Designing a nanobody against a helix-turn-helix protein

The target is a helix-turn-helix domain-containing protein from Enterobacterales, and the sequence used may be just one domain of it. Its binding site is mostly loop, with some neighbouring helical residues.

Target sequence: MNREMMTLPEVARYIGVAPATLVRVLCNRGSLDGVPLPEAVDKAPPGRRHWLFHEVRQFRHALERARHQV

Starting nanobody: QVQLVESGGGLVQPGGSLRLSCAASGSISSLNLVGWYRQAPGEQRESVASMDRAGITDYADSVKGRFTISRDNAKNTVALQMNSLKPEDTAVYYCHATKKREIYTVLYWGQGTQVTVSS

Folding the sequences together gives this model.
Amino acid sequence: MNREMMTLPEVARYIGVAPATLVRVLCNRGSLDGVPLPEAVDKAPPGRRHWLFHEVRQFRHALERARHQV
Amino acid sequence: QVQLVESGGGLVQPGGSLRLSCAASGSISSLNLVGWYRQAPGEQRESVASMDRAGITDYADSVKGRFTISRDNAKNTVALQMNSLKPEDTAVYYCHATKKREIYTVLYWGQGTQVTVSS
């Protein structure tokens, strides 16, 4: 397990938002549409920080559910 | 698949120096980023120094001016020169590299080398 990660731009592309949206999420306590962004696995500058791919998949799933409750 | 093997760790007194080296099994020039992380007990791995394919470096604020990352593509190695070492630098140091894929990034880690700074 272990090696499949996403950087901030990759997360943005995967969930279908602009990278600037995710930068704002990081600055504003880590939630998008009421769904918290998963914690990064490392301490690094934002551009080199990594998220576990499977947690980002779960995050996208939660965002899709939030959108459909409208 | 890329394998990374670190060497050069050890025990050193405060103010001393160590040079870490990382040998890669695959071509280091094909990797998007190479670098060093460290991890003290009970903490997350922390980025210490990195270098991209263009040779652009970045350092953690806590090591700027004291640590220098370098790369030798002909020898397929990455090095970390650590000067003016402090007890706070005590950690396991990991050689690290990334390769971009279509939708995600693959991280490669070495097994780590212990650096202990103590009087």

Numbering runs sequentially along each chain, not by an antibody scheme. All structures and binding outcomes here come from computation, not experiment.

At the start, nanobody framework residues Y37 and Q44 to S47 meet the target loop from A40 to A44, while CDR2 reaches target R48. CDR3 runs alongside target R3 to M6 and also touches E10, H50 and F53. Each mutant is compared with the parent sequence, meaning the best design so far.

1. L107->F, in CDR3, is predicted to destabilize the complex greatly. The leucine makes a backbone hydrogen bond with target R3 and rests against M5 and H50. With phenylalanine, no reliable binding mode emerges. A rigid ring may fit poorly where a branched aliphatic side chain sits well. The parent sequence is kept.

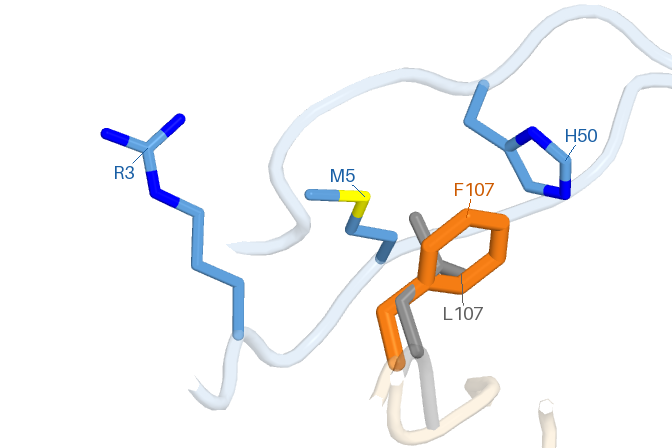
L107->F beside target R3, M5 and H50, with the old side chain gray, the new one orange and target residues blue. These views use one predicted model apiece and draw its polar contacts as dashes; the text follows the consensus of the predictions, so the two can differ.

2. Together, the CDR3 changes Y104->S, V106->L and Y108->H are predicted to destabilize the complex severely. In the parent sequence, Y104 hydrogen-bonds to target E4 and lies against M6 and F53, V106 contacts target R3, and Y108 only grazes R3. The mutant cannot be placed reliably, and no single change can be blamed. It is dropped.

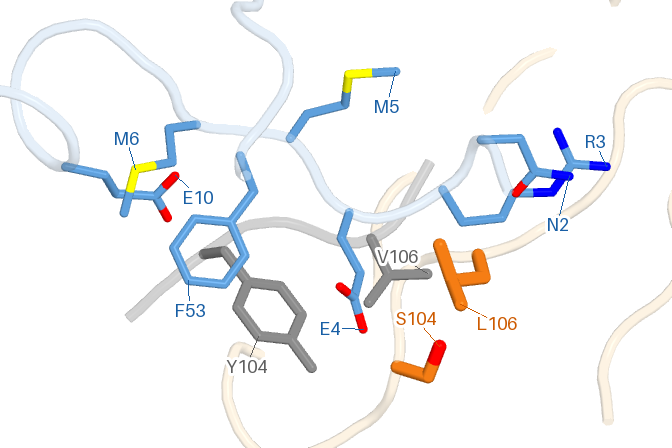
Y104->S and V106->L, overlaid on the parent's pose, near target R3 to M6, E10 and F53.

3. S50->P, in CDR2, is predicted to stabilize the complex. Serine hardly reaches target R48, whereas proline sits against it. The nonpolar ring plausibly offers a surface for the arginine's hydrocarbon stem. This mutant becomes the parent sequence.

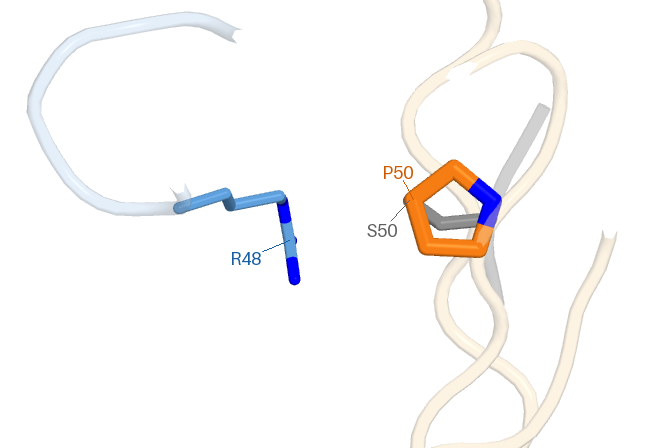
S50->P beside target R48.

4. For Y104->W, in CDR3, the prediction is a much less stable complex. Tyrosine lies against the target and hydrogen-bonds to its E4, but the tryptophan mutant has no dependable pose. The larger indole may be too bulky here, and it is not retained.

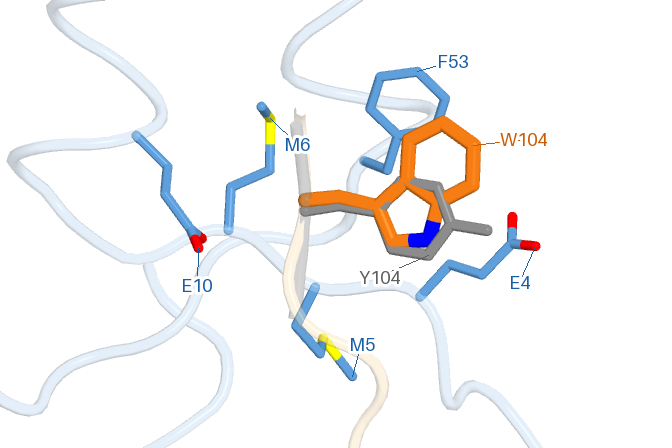
Y104->W near target E4, M5, M6, E10 and F53.

5. L33->D, in CDR1, is predicted to make the complex more stable. Leucine has no lasting contact with the target, while aspartate forms a salt bridge with target R48. The gain probably comes from giving that positive charge another acidic partner, alongside nanobody D58. D33 joins P50 in the parent sequence.

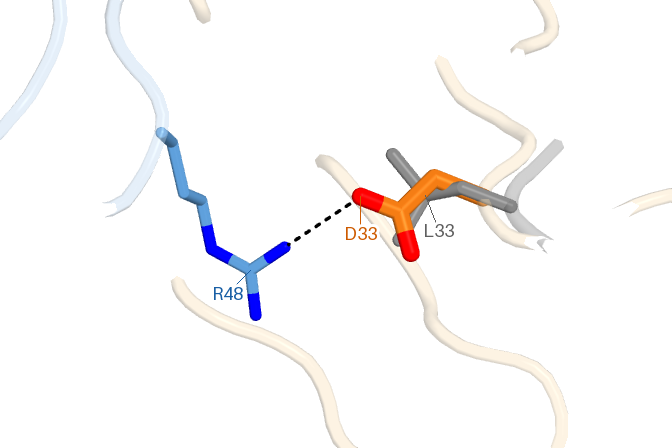
L33->D beside target R48.

6. Y108->E, in CDR3, leaves predicted stability about the same. Tyrosine now rests on target R3, and glutamate keeps that contact while adding a salt bridge. Nanobody Q44 also gains contact with target D42. An ion pair can be worth little when water competes for both charges, which may apply here. Y108 stays.

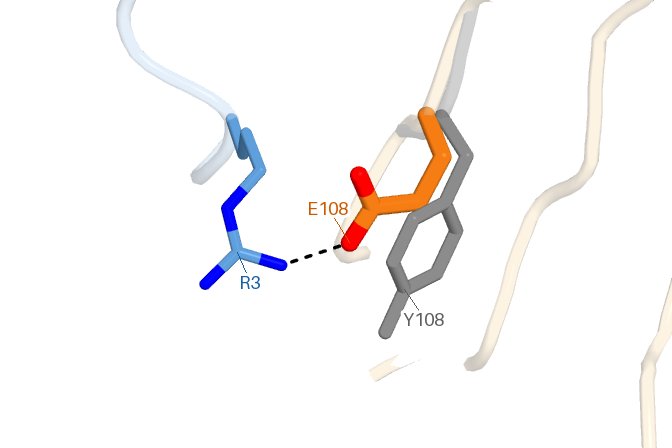
Y108->E beside target R3.

7. Y104->V is predicted to be roughly neutral. Valine loses the hydrogen bond to target E4 but touches E4, M6 and F53, and nanobody I103 picks up target M6 and Y14. Added nonpolar contact may offset the lost bond. The parent sequence is unchanged.

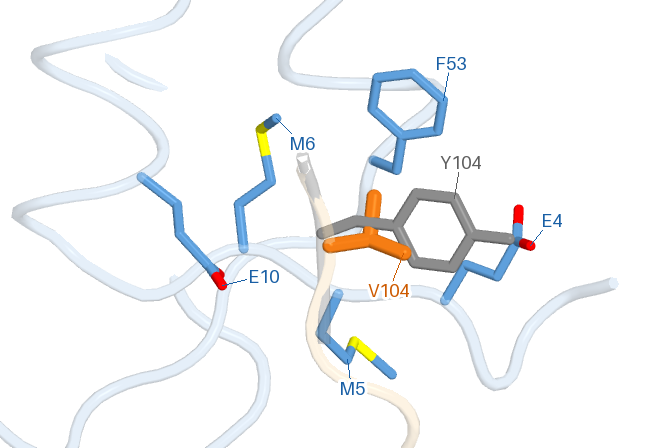
Y104->V near target E4, M5, M6, E10 and F53.

8. Y104->S, this time alone, also has little effect on predicted stability. Serine keeps the hydrogen bond to target E4 but gives up F53. With valine, this suggests that the position needs no aromatic ring and accepts shrinking more readily than growth. Tyrosine remains.

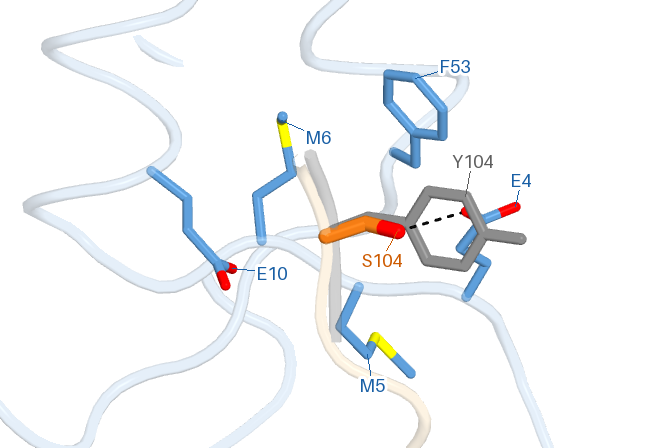
Y104->S near target E4, M5, M6, E10 and F53.

9. L31->F in CDR1, D58->W in CDR2 and V106->L in CDR3 are jointly predicted to stabilize the complex. Neither residue at 31 holds a steady target contact. W58 gives up the aspartate's salt bridge but still lies against target R48, whose charge remains paired with nanobody D33. L106 touches target E4 as well as R3, and nanobody Q44 gains target D42. Broader packing may explain the gain, though the credit cannot be divided. All three changes enter the parent sequence.

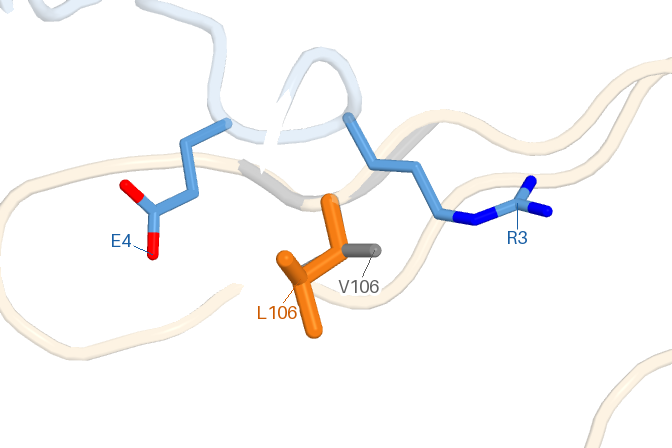
V106->L beside target R3 and E4.

10. L107->F, in this newer background, is again predicted to destabilize the complex strongly. Phenylalanine keeps the leucine's contacts with target R3, M5 and H50, and nanobody I103 gains target Y14. However, nanobody L106 and Y108 both lose their packing against R3. The ring seems to fit only at its neighbours' expense, so leucine stays.

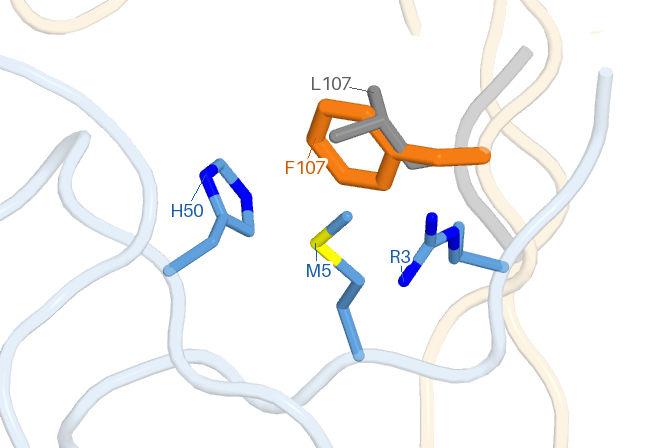
L107->F beside target R3, M5 and H50.

11. Combining D33->S in CDR1 with Y104->W and L107->F in CDR3 is predicted to destabilize the complex sharply. No trustworthy pose is found. Serine lacks the charge to pair with target R48, and each of the larger rings has already fared badly alone, so their shares of the loss are unknown. None is carried forward.

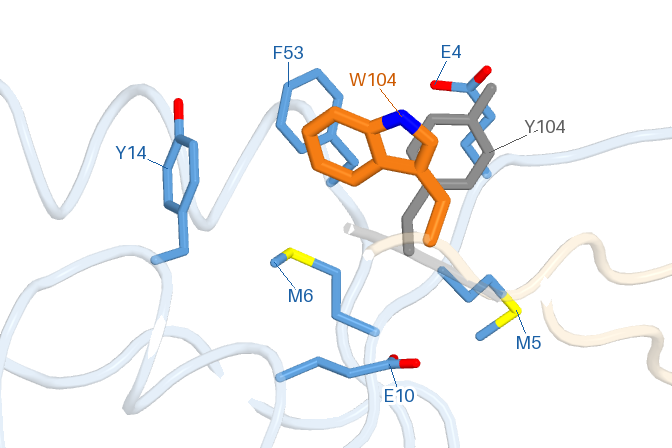
Y104->W near target E4, M5, M6, E10, Y14 and F53.

12. T105->R, in CDR3, is predicted neither to stabilize nor to destabilize the complex appreciably. Both residues make a backbone hydrogen bond with target M5. Arginine replaces the threonine's hydrogen bond to target E10 with a salt bridge and leans on M5 and T7. Those gains may be cancelled by the cost of ordering a long, flexible side chain. T105 is kept.

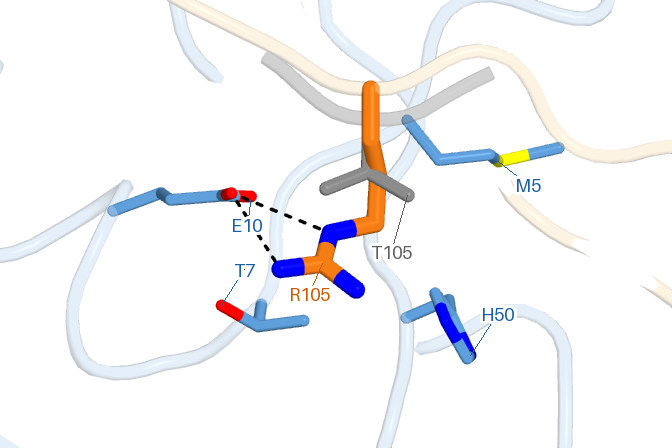
T105->R among target M5, T7, E10 and H50.

13. Y108->D is predicted to destabilize the complex markedly. Tyrosine lies on target R3, whereas the aspartate mutant settles into no convincing pose. Glutamate was tolerated in an earlier parent sequence, so charge alone is an unlikely cause, and the shorter side chain may matter more. The change is discarded.

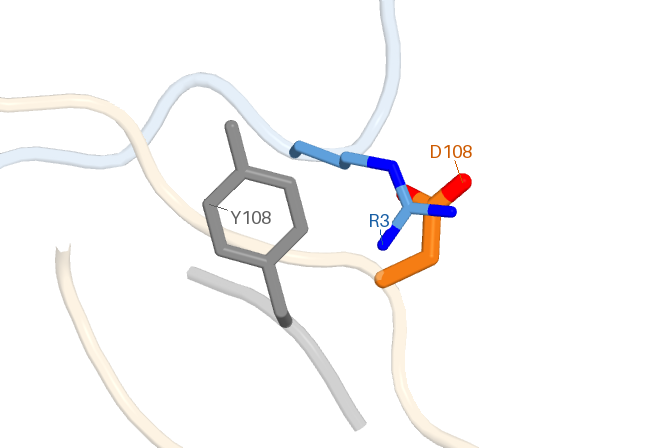
Y108->D, overlaid on the parent's pose, beside target R3.

14. With Y108->T, predicted stability falls steeply. Threonine hydrogen-bonds to target N2 instead of resting on R3. Nanobody L106 also loses its packing on R3, while nanobody W109 gains target M5. A short polar residue may shift this end of CDR3 unfavorably. The parent sequence stands.

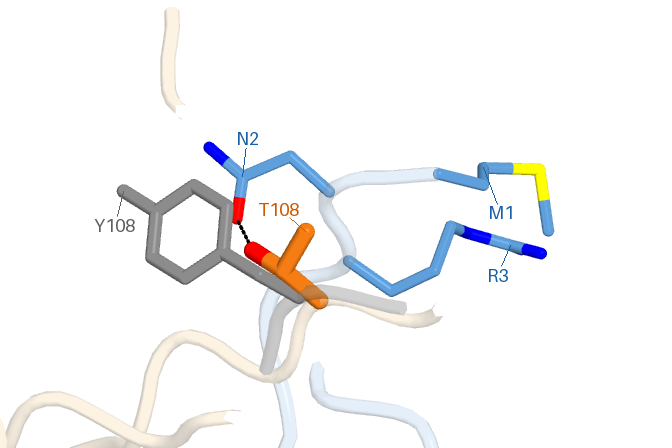
Y108->T near target M1, N2 and R3.

15. Y108->F makes little predicted difference, even though phenylalanine has no persistent target contact. The tyrosine's hydroxyl and its own contact with target R3 therefore seem dispensable. Contacts do not fully explain why phenylalanine and glutamate are tolerated while aspartate and threonine are not. Y108 is retained.

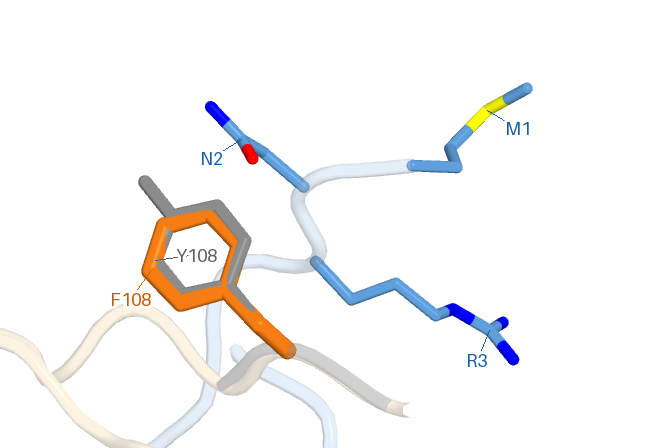
Y108->F near target M1, N2 and R3.

16. The CDR3 changes T105->S, L107->Y and Y108->E are together predicted to destabilize the complex heavily. S105 preserves the bonds to target M5 and E10, Y107 keeps the leucine's contacts and adds a hydrogen bond to target H50, and E108 forms a salt bridge with target R3. Nanobody Y37 and I103 gain target H50 and Y14, respectively. These contacts do not explain the loss. The ring at 107 is a suspect, given the phenylalanine results, but it is not tested alone. The mutant is set aside.

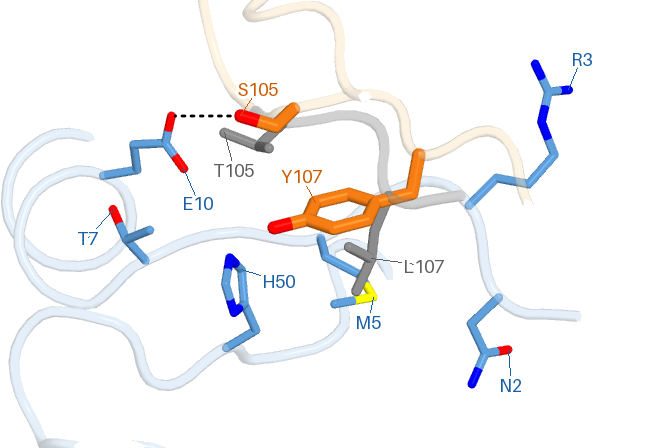
L107->Y and T105->S among target N2, R3, M5, T7, E10 and H50.

The best design overall is mutant 9, carrying L31->F, L33->D, S50->P, D58->W and V106->L. It is predicted to form a far more stable complex than the starting nanobody, with a confidently modelled interface.

Final sequence: QVQLVESGGGLVQPGGSLRLSCAASGSISSFNDVGWYRQAPGEQRESVAPMDRAGITWYADSVKGRFTISRDNAKNTVALQMNSLKPEDTAVYYCHATKKREIYTLLYWGQGTQVTVSS

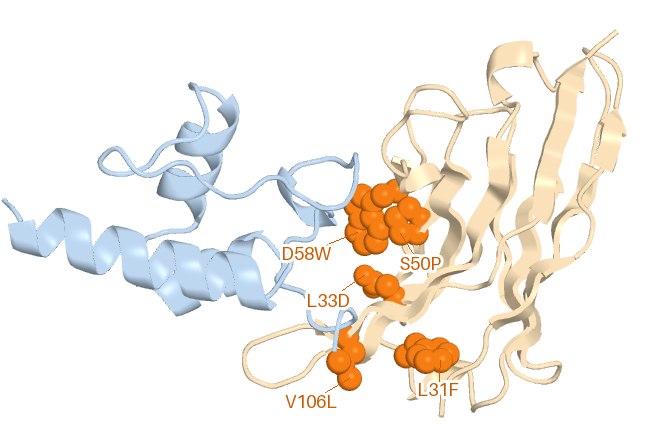
The whole final complex, with the target pale blue, the nanobody pale orange and side chains that differ from the start as orange spheres.

Around target R48, the predictions favor an acidic side chain at nanobody position 33 and proline packing from 50. Tryptophan at 58 and leucine at 106 belong to a favorable combination, though neither is assessed alone. Framework Y37 and Q44 to S47, never varied, hold the target loop from A40 to A44.

In CDR3, the modelled interface rests on backbone hydrogen bonds from 105 and 107 to target M5 and R3. The predictions favor leucine at 107, against target M5 and H50, and accept threonine or arginine at 105, facing target E10. Position 104 tolerates tyrosine, valine or serine, and 108 tolerates tyrosine, phenylalanine or glutamate. They argue against tryptophan at 104, phenylalanine and probably tyrosine at 107, and aspartate or threonine at 108. Extra salt bridges from CDR3 bring no clear predicted gain.